The target was the Retrotransposon Copia-like N-terminal domain-containing protein from Pentapetalae.

Target sequence: MAIVNLLPPSKGDHPGHLLVPIKLNRTNYPYWSKSMIHALTAKNKIGFINGSIEQPSEKDQPTEYTLWNQRNNMILSWLTHSVEPDLAKGVIHAKTAYQVWEDFKDQFS

Starting nanobody, numbered sequentially along the chain: QVQLVESGGGLVQAGDSLTLSCAASGRTFSIGRMGWFRQHPGKEREFVASISRRGRLTYYADSVKGRFTISRDDVKNMVYLQMNSLKPEDTAVYYCAAARAVTVTTEAELYDYWGQGTQVTVSS

Computed backbone of the complex, before any changes:
């Protein structure tokens, strides 16, 4: 994946922001997922959940890894704040936003 | 309200294959990820493998990658662990586990339901 997708976060990109108007629960995945896709696309972060921005090697590409890890962790924080509390346990232990997104899609779609 | 029952354990020789089964019953609609853990004598339970609700996402401990395969049949409410090329160090009590709505792959504390365990013994 091109390095341009690892640009620094914009000033409006803070951990803990609620990106969508409702939290994911067991009944609203279609609405929640479309809203989240729109929000992440608008922030130019959709590649972290669709797999197009892959994790670089920490050993071989340490600078790229650090930048990637910052974005991945920010998106994990957004996902954590976008779900009801009983779902948040799984998000805080996940290593990648891609893993979380795919598990939610597998479980709820 | 979910019960898990393992079966298929036993005594085998190194290099053999064995299939473990886990039958889920009760309110199984609420189950998401399922997995297998194992416990060696005197040790804490360790992660072996997990599989997502619809079976698309599987994860394995490094010590079993390439030898073990987890699979699931939602119609029968079954989860399976195919264990090939067994080694004496695979000797353990194997536990089936299920989580209600978490994406966690390896953390035992976040699995809500557990079976009684089935013994697997691999002789050299």
């Amino acid at each position: 994946m091109a390095i341009v997708n690892l640009l620094p976060p914009s000033k409006g990109d803070h951990p803990g922001h609620l990106l969508v108007p409702i939290k994911l629960n067991r009944t609203n995945y279609p609405y929640w997922s479309k809203s989240m896709i729109h929000a992440l696309t608008a922030k130019n972060k959709i590649g972290f959940i669709n797999g197009s921005i892959e994790q670089p090697s920490e050993k071989d590409q340490p600078t790229e890894y650090t930048l990637w890890n910052q974005r991945n962790n920010m998106i994990l924080s957004w996902l954590t704040h976008s779900v009801e509390p009983d779902l948040a346990k799984g998000v805080i232990h996940a290593k990648t936003a891609y893993q979380v997104w795919e598990d939610f899609k597998d479980q709820f779609s | 309200q979910v019960q898990l029952v393992e079966s298929g354990g036993g005594l085998v020789q190194a290099g053999d294959s064995l299939t473990l089964s886990c039958a889920a019953s009760g309110r199984t609609f609420s189950i998401g990820r399922m997995g297998w853990f194992r416990q060696h004598p005197g040790k804490e339970r360790e992660f072996v493998a997990s599989i997502s609700r619809r079976g698309r996402l599987t994860y394995y401990a490094d010590s079993v990658k390439g030898r073990f395969t987890i699979s699931r049949d939602d119609v029968k409410n079954m989860v399976y662990l195919q264990m090939n090329s067994l080694k004496p160090e695979d000797t353990a009590v194997y536990y089936c586990a299920a989580a209600r709505a978490v994406t966690v792959t390896t953390e035992a504390e976040l699995y809500d339901y557990w079976g009684q365990g089935t013994q697997v013994t691999v002789s050299s």

All structures and binding effects described here were computed, not measured.

## Mutant 1

G32N, R54N and A99D in the binder were expected to lower affinity sharply. In the starting design, R54 in CDR2 hydrogen-bonded to target D106 and S109, G32 in CDR1 grazed target Q107, and A99 in CDR3 had no stable contact. The mutant could not be placed reliably on the target, so the loss could not be traced to one edit. The starting design remained the incumbent.

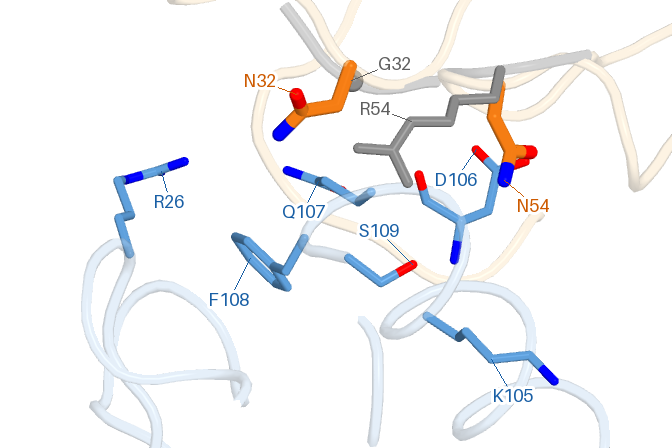
R54N and G32N near target R26, D106, Q107 and S109, with the mutant laid onto the earlier pose (old side chains gray, new ones orange, target residues blue). In every panel, a dashed line is a polar contact in that particular model; the text follows the consensus of the predictions, so the two can differ.

## Mutant 2

The binding prediction for S52P, A101Q and T103V was a gain. In CDR3, T103 had hydrogen-bonded to the backbone of target G90. Valine, similar in size but nonpolar, settled against target G90, V91, V100 and F104, while the new Q101 supplied a bond to that backbone. This division of labor plausibly suited a hydrophobic patch with a polar edge. In CDR2, P52 stayed against target D106 without serine's hydrogen bond. All three edits were carried forward.

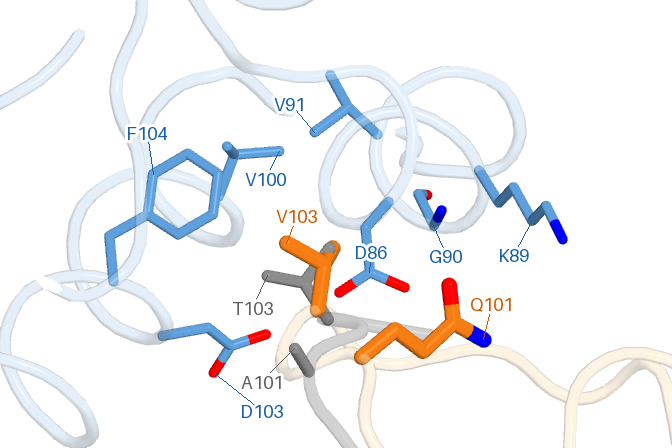
T103V and A101Q beside target G90, V91, V100 and F104.

## Mutant 3

After P52N, V102Y and E107S, predicted binding was greatly reduced. In the incumbent, P52 lay against target D106, E107 against target H93, and V102 among target F104, Q107 and F108. Tyrosine may have been too large for the valine's site, but no dependable model of the complex emerged to support that reading. The edits were discarded.

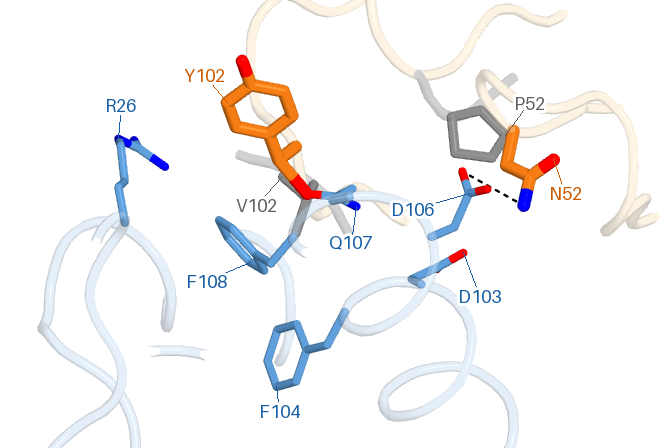
V102Y and P52N with target F104, D106, Q107 and F108.

## Mutant 4

With R54Y, R100Q and L110N, modelled binding worsened. R54 had hydrogen-bonded to the backbone of target D106 and Q107, whereas tyrosine only brushed them, and the binder's R53 and G55 also lost backbone bonds to target D106. This loosening of CDR2 probably outweighed new bonds from L57 to target D106 and from N110 to target H93. Position 100 stayed at the fringe of target R26. Mutant 2 remained the incumbent.

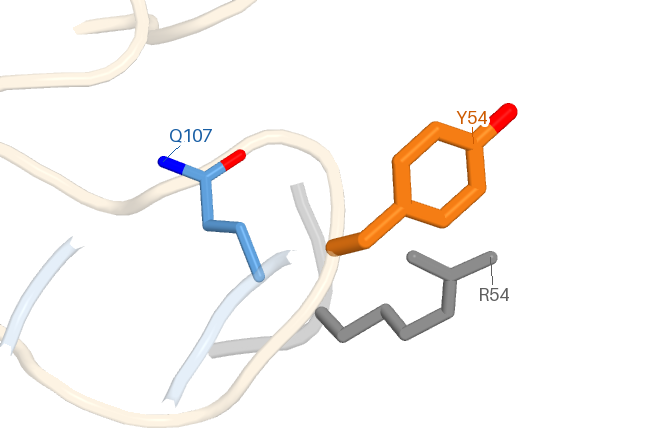
R54Y near target Q107, with the old binder laid onto the new pose.

## Mutant 5

For Q101S and V103T, the computed result was a loss relative to the incumbent. The short S101 lacked glutamine's hydrogen bond to the backbone of target G90. T103 bonded there instead, but gave up contact with target V91 and returned a hydroxyl to a nonpolar patch. Either change could have hurt, as could the loss of the salt bridge from R56 to target E102. Neither edit was kept.

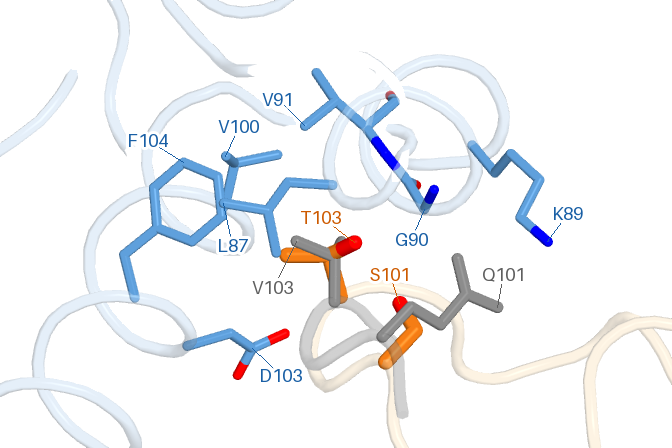
V103T and Q101S beside target G90, V91, V100 and F104.

## Mutant 6

Judged against the incumbent, L57N and V103T conferred much weaker predicted binding. L57 had rested on target Q99 and E102, while asparagine contacted target D106, to which R53 and G55 lost their backbone bonds. T103 lacked valine's contacts with target V91 and F104. A second loss with threonine suggested a preference for valine, although V103T was never tested alone. The incumbent stood.

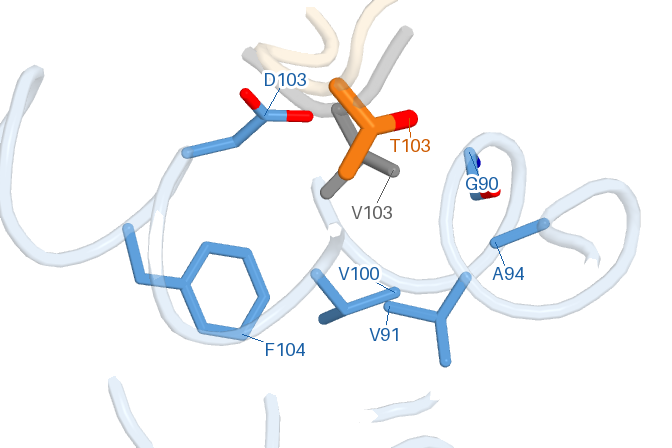
V103T among target G90, V91, V100, D103 and F104.

## Mutant 7

G32F and E107R were expected to raise affinity for the target. E107 had simply leaned on target H93; arginine, a long hydrogen-bond donor, kept that contact and added a bond to the histidine. F32 found no lasting partner, although R53 gained a bond to the backbone of target Q107. The arginine offered the more direct explanation, but an effect of F32 on loop shape was also possible. Both edits entered the incumbent.

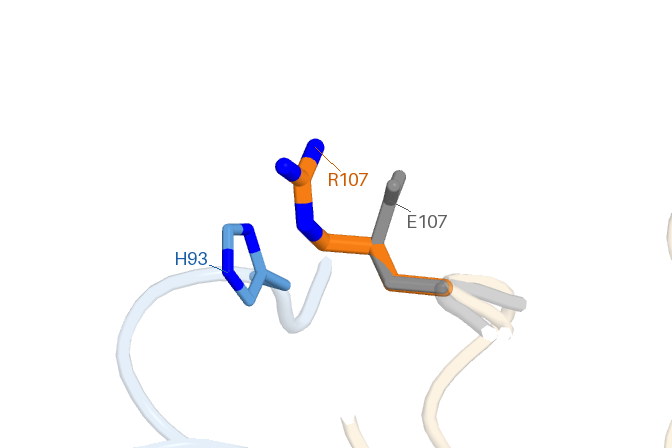
E107R beside target H93.

## Mutant 8

The computed verdict on R100N and V104G was a gain in binding. Before and after, position 100 hydrogen-bonded to target R26 and position 104 to target D103, each through its own backbone, so the contacts did not explain the result. Removing a positive charge near target R26 may have helped, or glycine may have let CDR3 fit with less strain. This mutant became the incumbent.

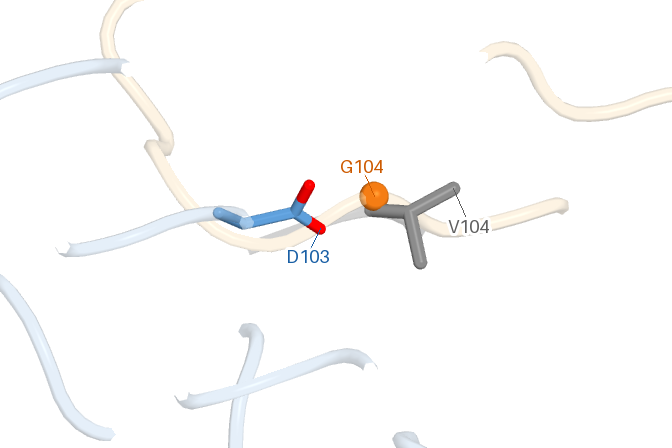
V104G beside target D103.

## Mutant 9

After A99Y and V102I, modelled binding fell steeply. Y99 only skimmed target G90 and H93, and I102 touched the same target residues as valine had: D103, F104, Q107 and F108. Elsewhere, the binder's I31 and R53 lost their hydrogen bonds to target Q107. Added bulk in CDR3 may therefore have displaced the neighboring loops. Mutant 8 remained the incumbent.

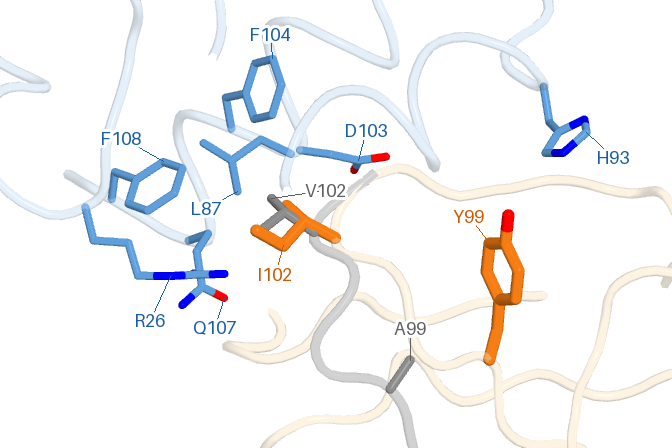
V102I and A99Y with target H93, F104, Q107 and F108.

## Mutant 10

When P52K and G104K were introduced, predicted binding became far worse. P52 had sat against target D106, and the backbone of G104 had bonded to target D103. Lysines might seem natural partners for these aspartates, but long side chains may not fit where a loop approaches so closely. That explanation remained conjecture, because the mutant had no well-defined binding position. Both edits were dropped.

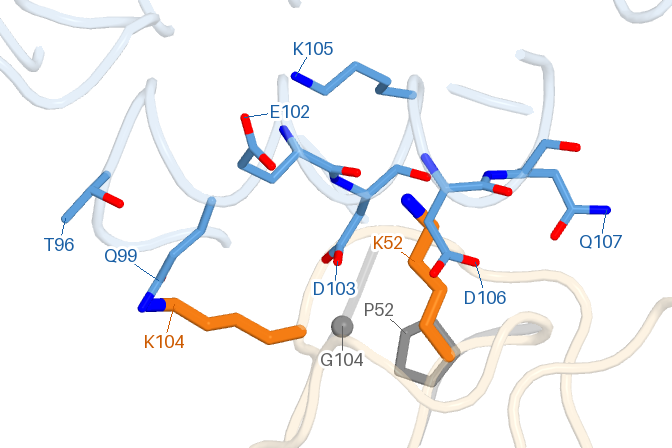
P52K and G104K near target Q99, E102, D103 and D106, with the mutant laid onto the earlier pose.

## Mutant 11

For R53L and V102I, the result was a large predicted loss relative to the incumbent. R53 had hydrogen-bonded to target D106 and Q107, whereas leucine merely rested against the latter. I102 exchanged target D103 for target L87, and the binder's I31 again lost its bond to target Q107. The resemblance to mutant 9 cast suspicion on the shared isoleucine without isolating it. The incumbent was unchanged.

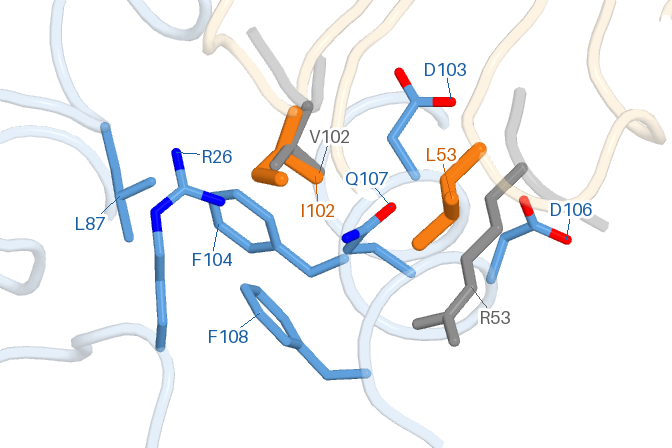
V102I and R53L with target L87, F104, D106, Q107 and F108.

## Mutant 12

Compared with the incumbent, R53K and Y59M gave diminished binding in the model. Lysine preserved the charge and most contacts of R53, but not its bond to the backbone of target Q107. Y59 had lain against target Q99 and D103 and hydrogen-bonded to the aspartate; methionine, with neither ring nor hydroxyl, scarcely reached the target. A new backbone bond from G104 to target Q99 apparently did not compensate, and the edits were set aside.

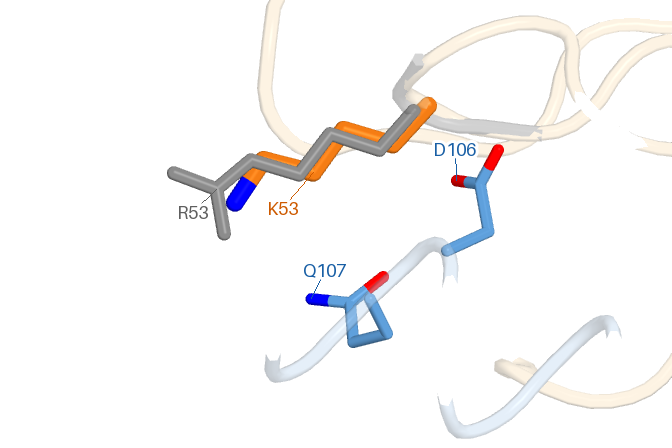
R53K beside target D106 and Q107.

## Mutant 13

Together, F29S, R53L, R54K and A99Y were expected to raise affinity. CDR2 gave up hydrogen bonds to target D106 from positions 53, 54 and 55, while the other loops gained contacts. The backbone of S29 bonded to target R26, Y99 lay against target K89, and the previously introduced F32 now engaged target R26, L87 and Q107.

R53L and A99Y had each appeared in a losing mutant alongside V102I. Either the isoleucine had caused those losses, or these edits needed the rearranged interface seen here. All four edits were carried forward.

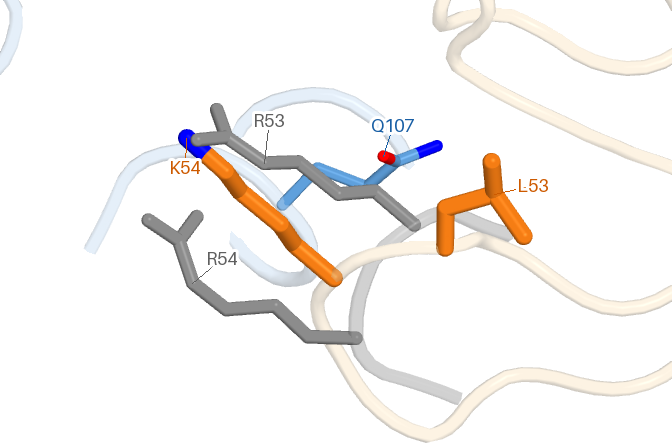
R54K and R53L near target Q107, with the old binder laid onto the new pose.

## Mutant 14

The binding prediction for Y99A and R107G was a heavy loss. Y99 had covered target K89, and R107 had hydrogen-bonded to target H93. Neither small replacement held any contact, and Q101 also lost its bond to the backbone of target K89. The larger side chains probably helped brace CDR3 along this helix, although their contributions could not be separated. Mutant 13 remained the incumbent.

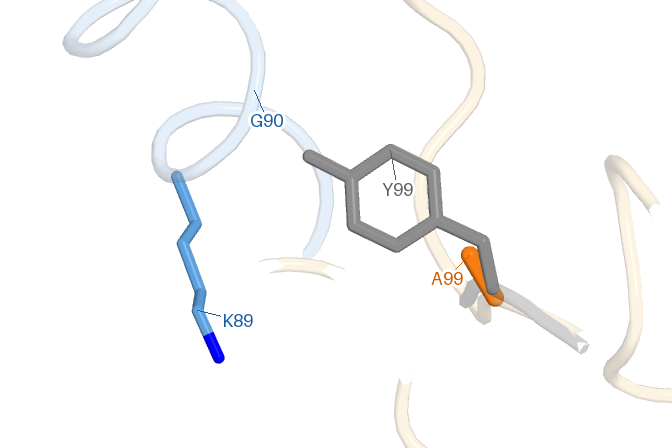
Y99A beside target K89 and G90.

## Mutant 15

After L57T, Y59L and Q101D, computed binding was much reduced. Q101 had hydrogen-bonded to the backbone of target D86, K89 and G90. Aspartate, whose shorter side chain cannot donate hydrogen bonds, retained only the bond to target G90. L59 lost tyrosine's hold on target D103, and the salt bridge from R33 to that residue disappeared too. T57 added a bond to target D106 but left target E102. None of the edits was retained.

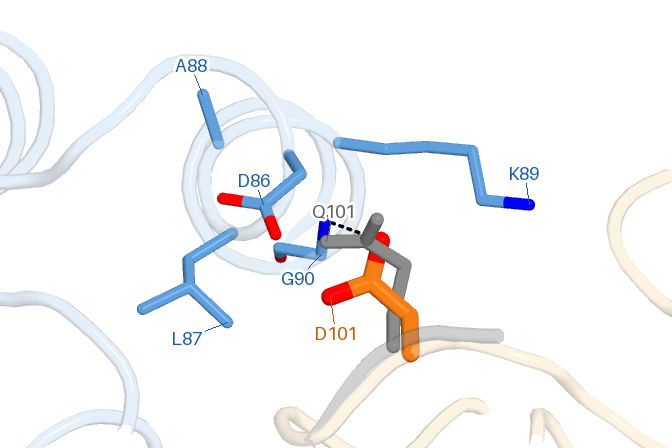
Q101D beside target D86, L87, K89 and G90.

## Mutant 16

Judged against the incumbent, L53F, Y59V, V102I and D112N conferred far weaker predicted binding. V59 lost the bond to target D103, neutral N112 lost aspartate's salt bridge with target K89, and F53 gave up a marginal contact with target Q107. I102 gained contact with target L87 and a backbone bond to target Q107, yet once more belonged to a losing mutant. The missing polar anchors were a likely cause, and the edits were rejected.

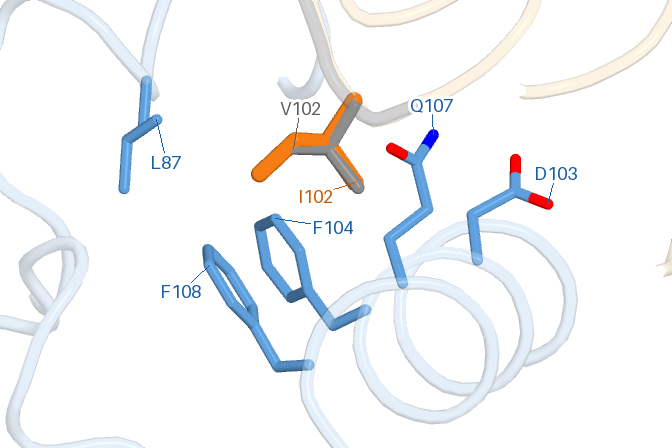
V102I among target L87, D103, F104, Q107 and F108.

## What the target favors

Mutant 13 was the best design overall, with predicted binding far better than at the start. It carried F29S, G32F, S52P, R53L, R54K, A99Y, R100N, A101Q, T103V, V104G and E107R.

Final sequence: QVQLVESGGGLVQAGDSLTLSCAASGRTSSIFRMGWFRQHPGKEREFVASIPLKGRLTYYADSVKGRFTISRDDVKNMVYLQMNSLKPEDTAVYYCAAYNQVVGTTRAELYDYWGQGTQVTVSS

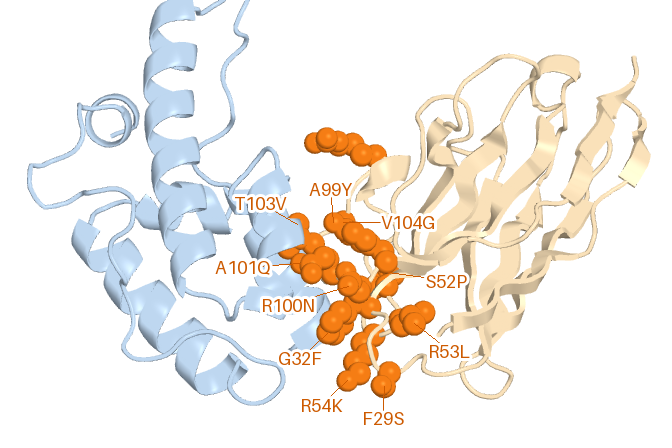
The whole final complex, with the target pale blue, the binder pale orange and side chains that differ from the start shown as orange spheres.

The predictions favored a compact nonpolar center in CDR3, with V102 against target F104 and F108, V103 against target G90, V100 and F104, and glycine following at 104. Around it, they favored side chains matched to the target helix running from D86 to H93: a long neutral donor, Q101, for its backbone, aromatic Y99 and acidic D112 for target K89, and the donor R107 for target H93.

In the other loops, the preferred design held target D103 through the charge of R33 and a hydrogen bond from Y59, and set the F32 ring against target R26, L87 and F108. The backbones of R56 and L57 bonded to target D106, while the arginines at 53 and 54 became replaceable in the mutant where CDR1 engaged more fully.

Because edits always came in groups, the cautions were inferences. The predictions disfavored residues larger than valine at 102, threonine at 103, short polar residues at 57 or 101, and replacement of Y59. They also argued against crowding lysine into positions 52 and 104, despite the acidic target residues nearby.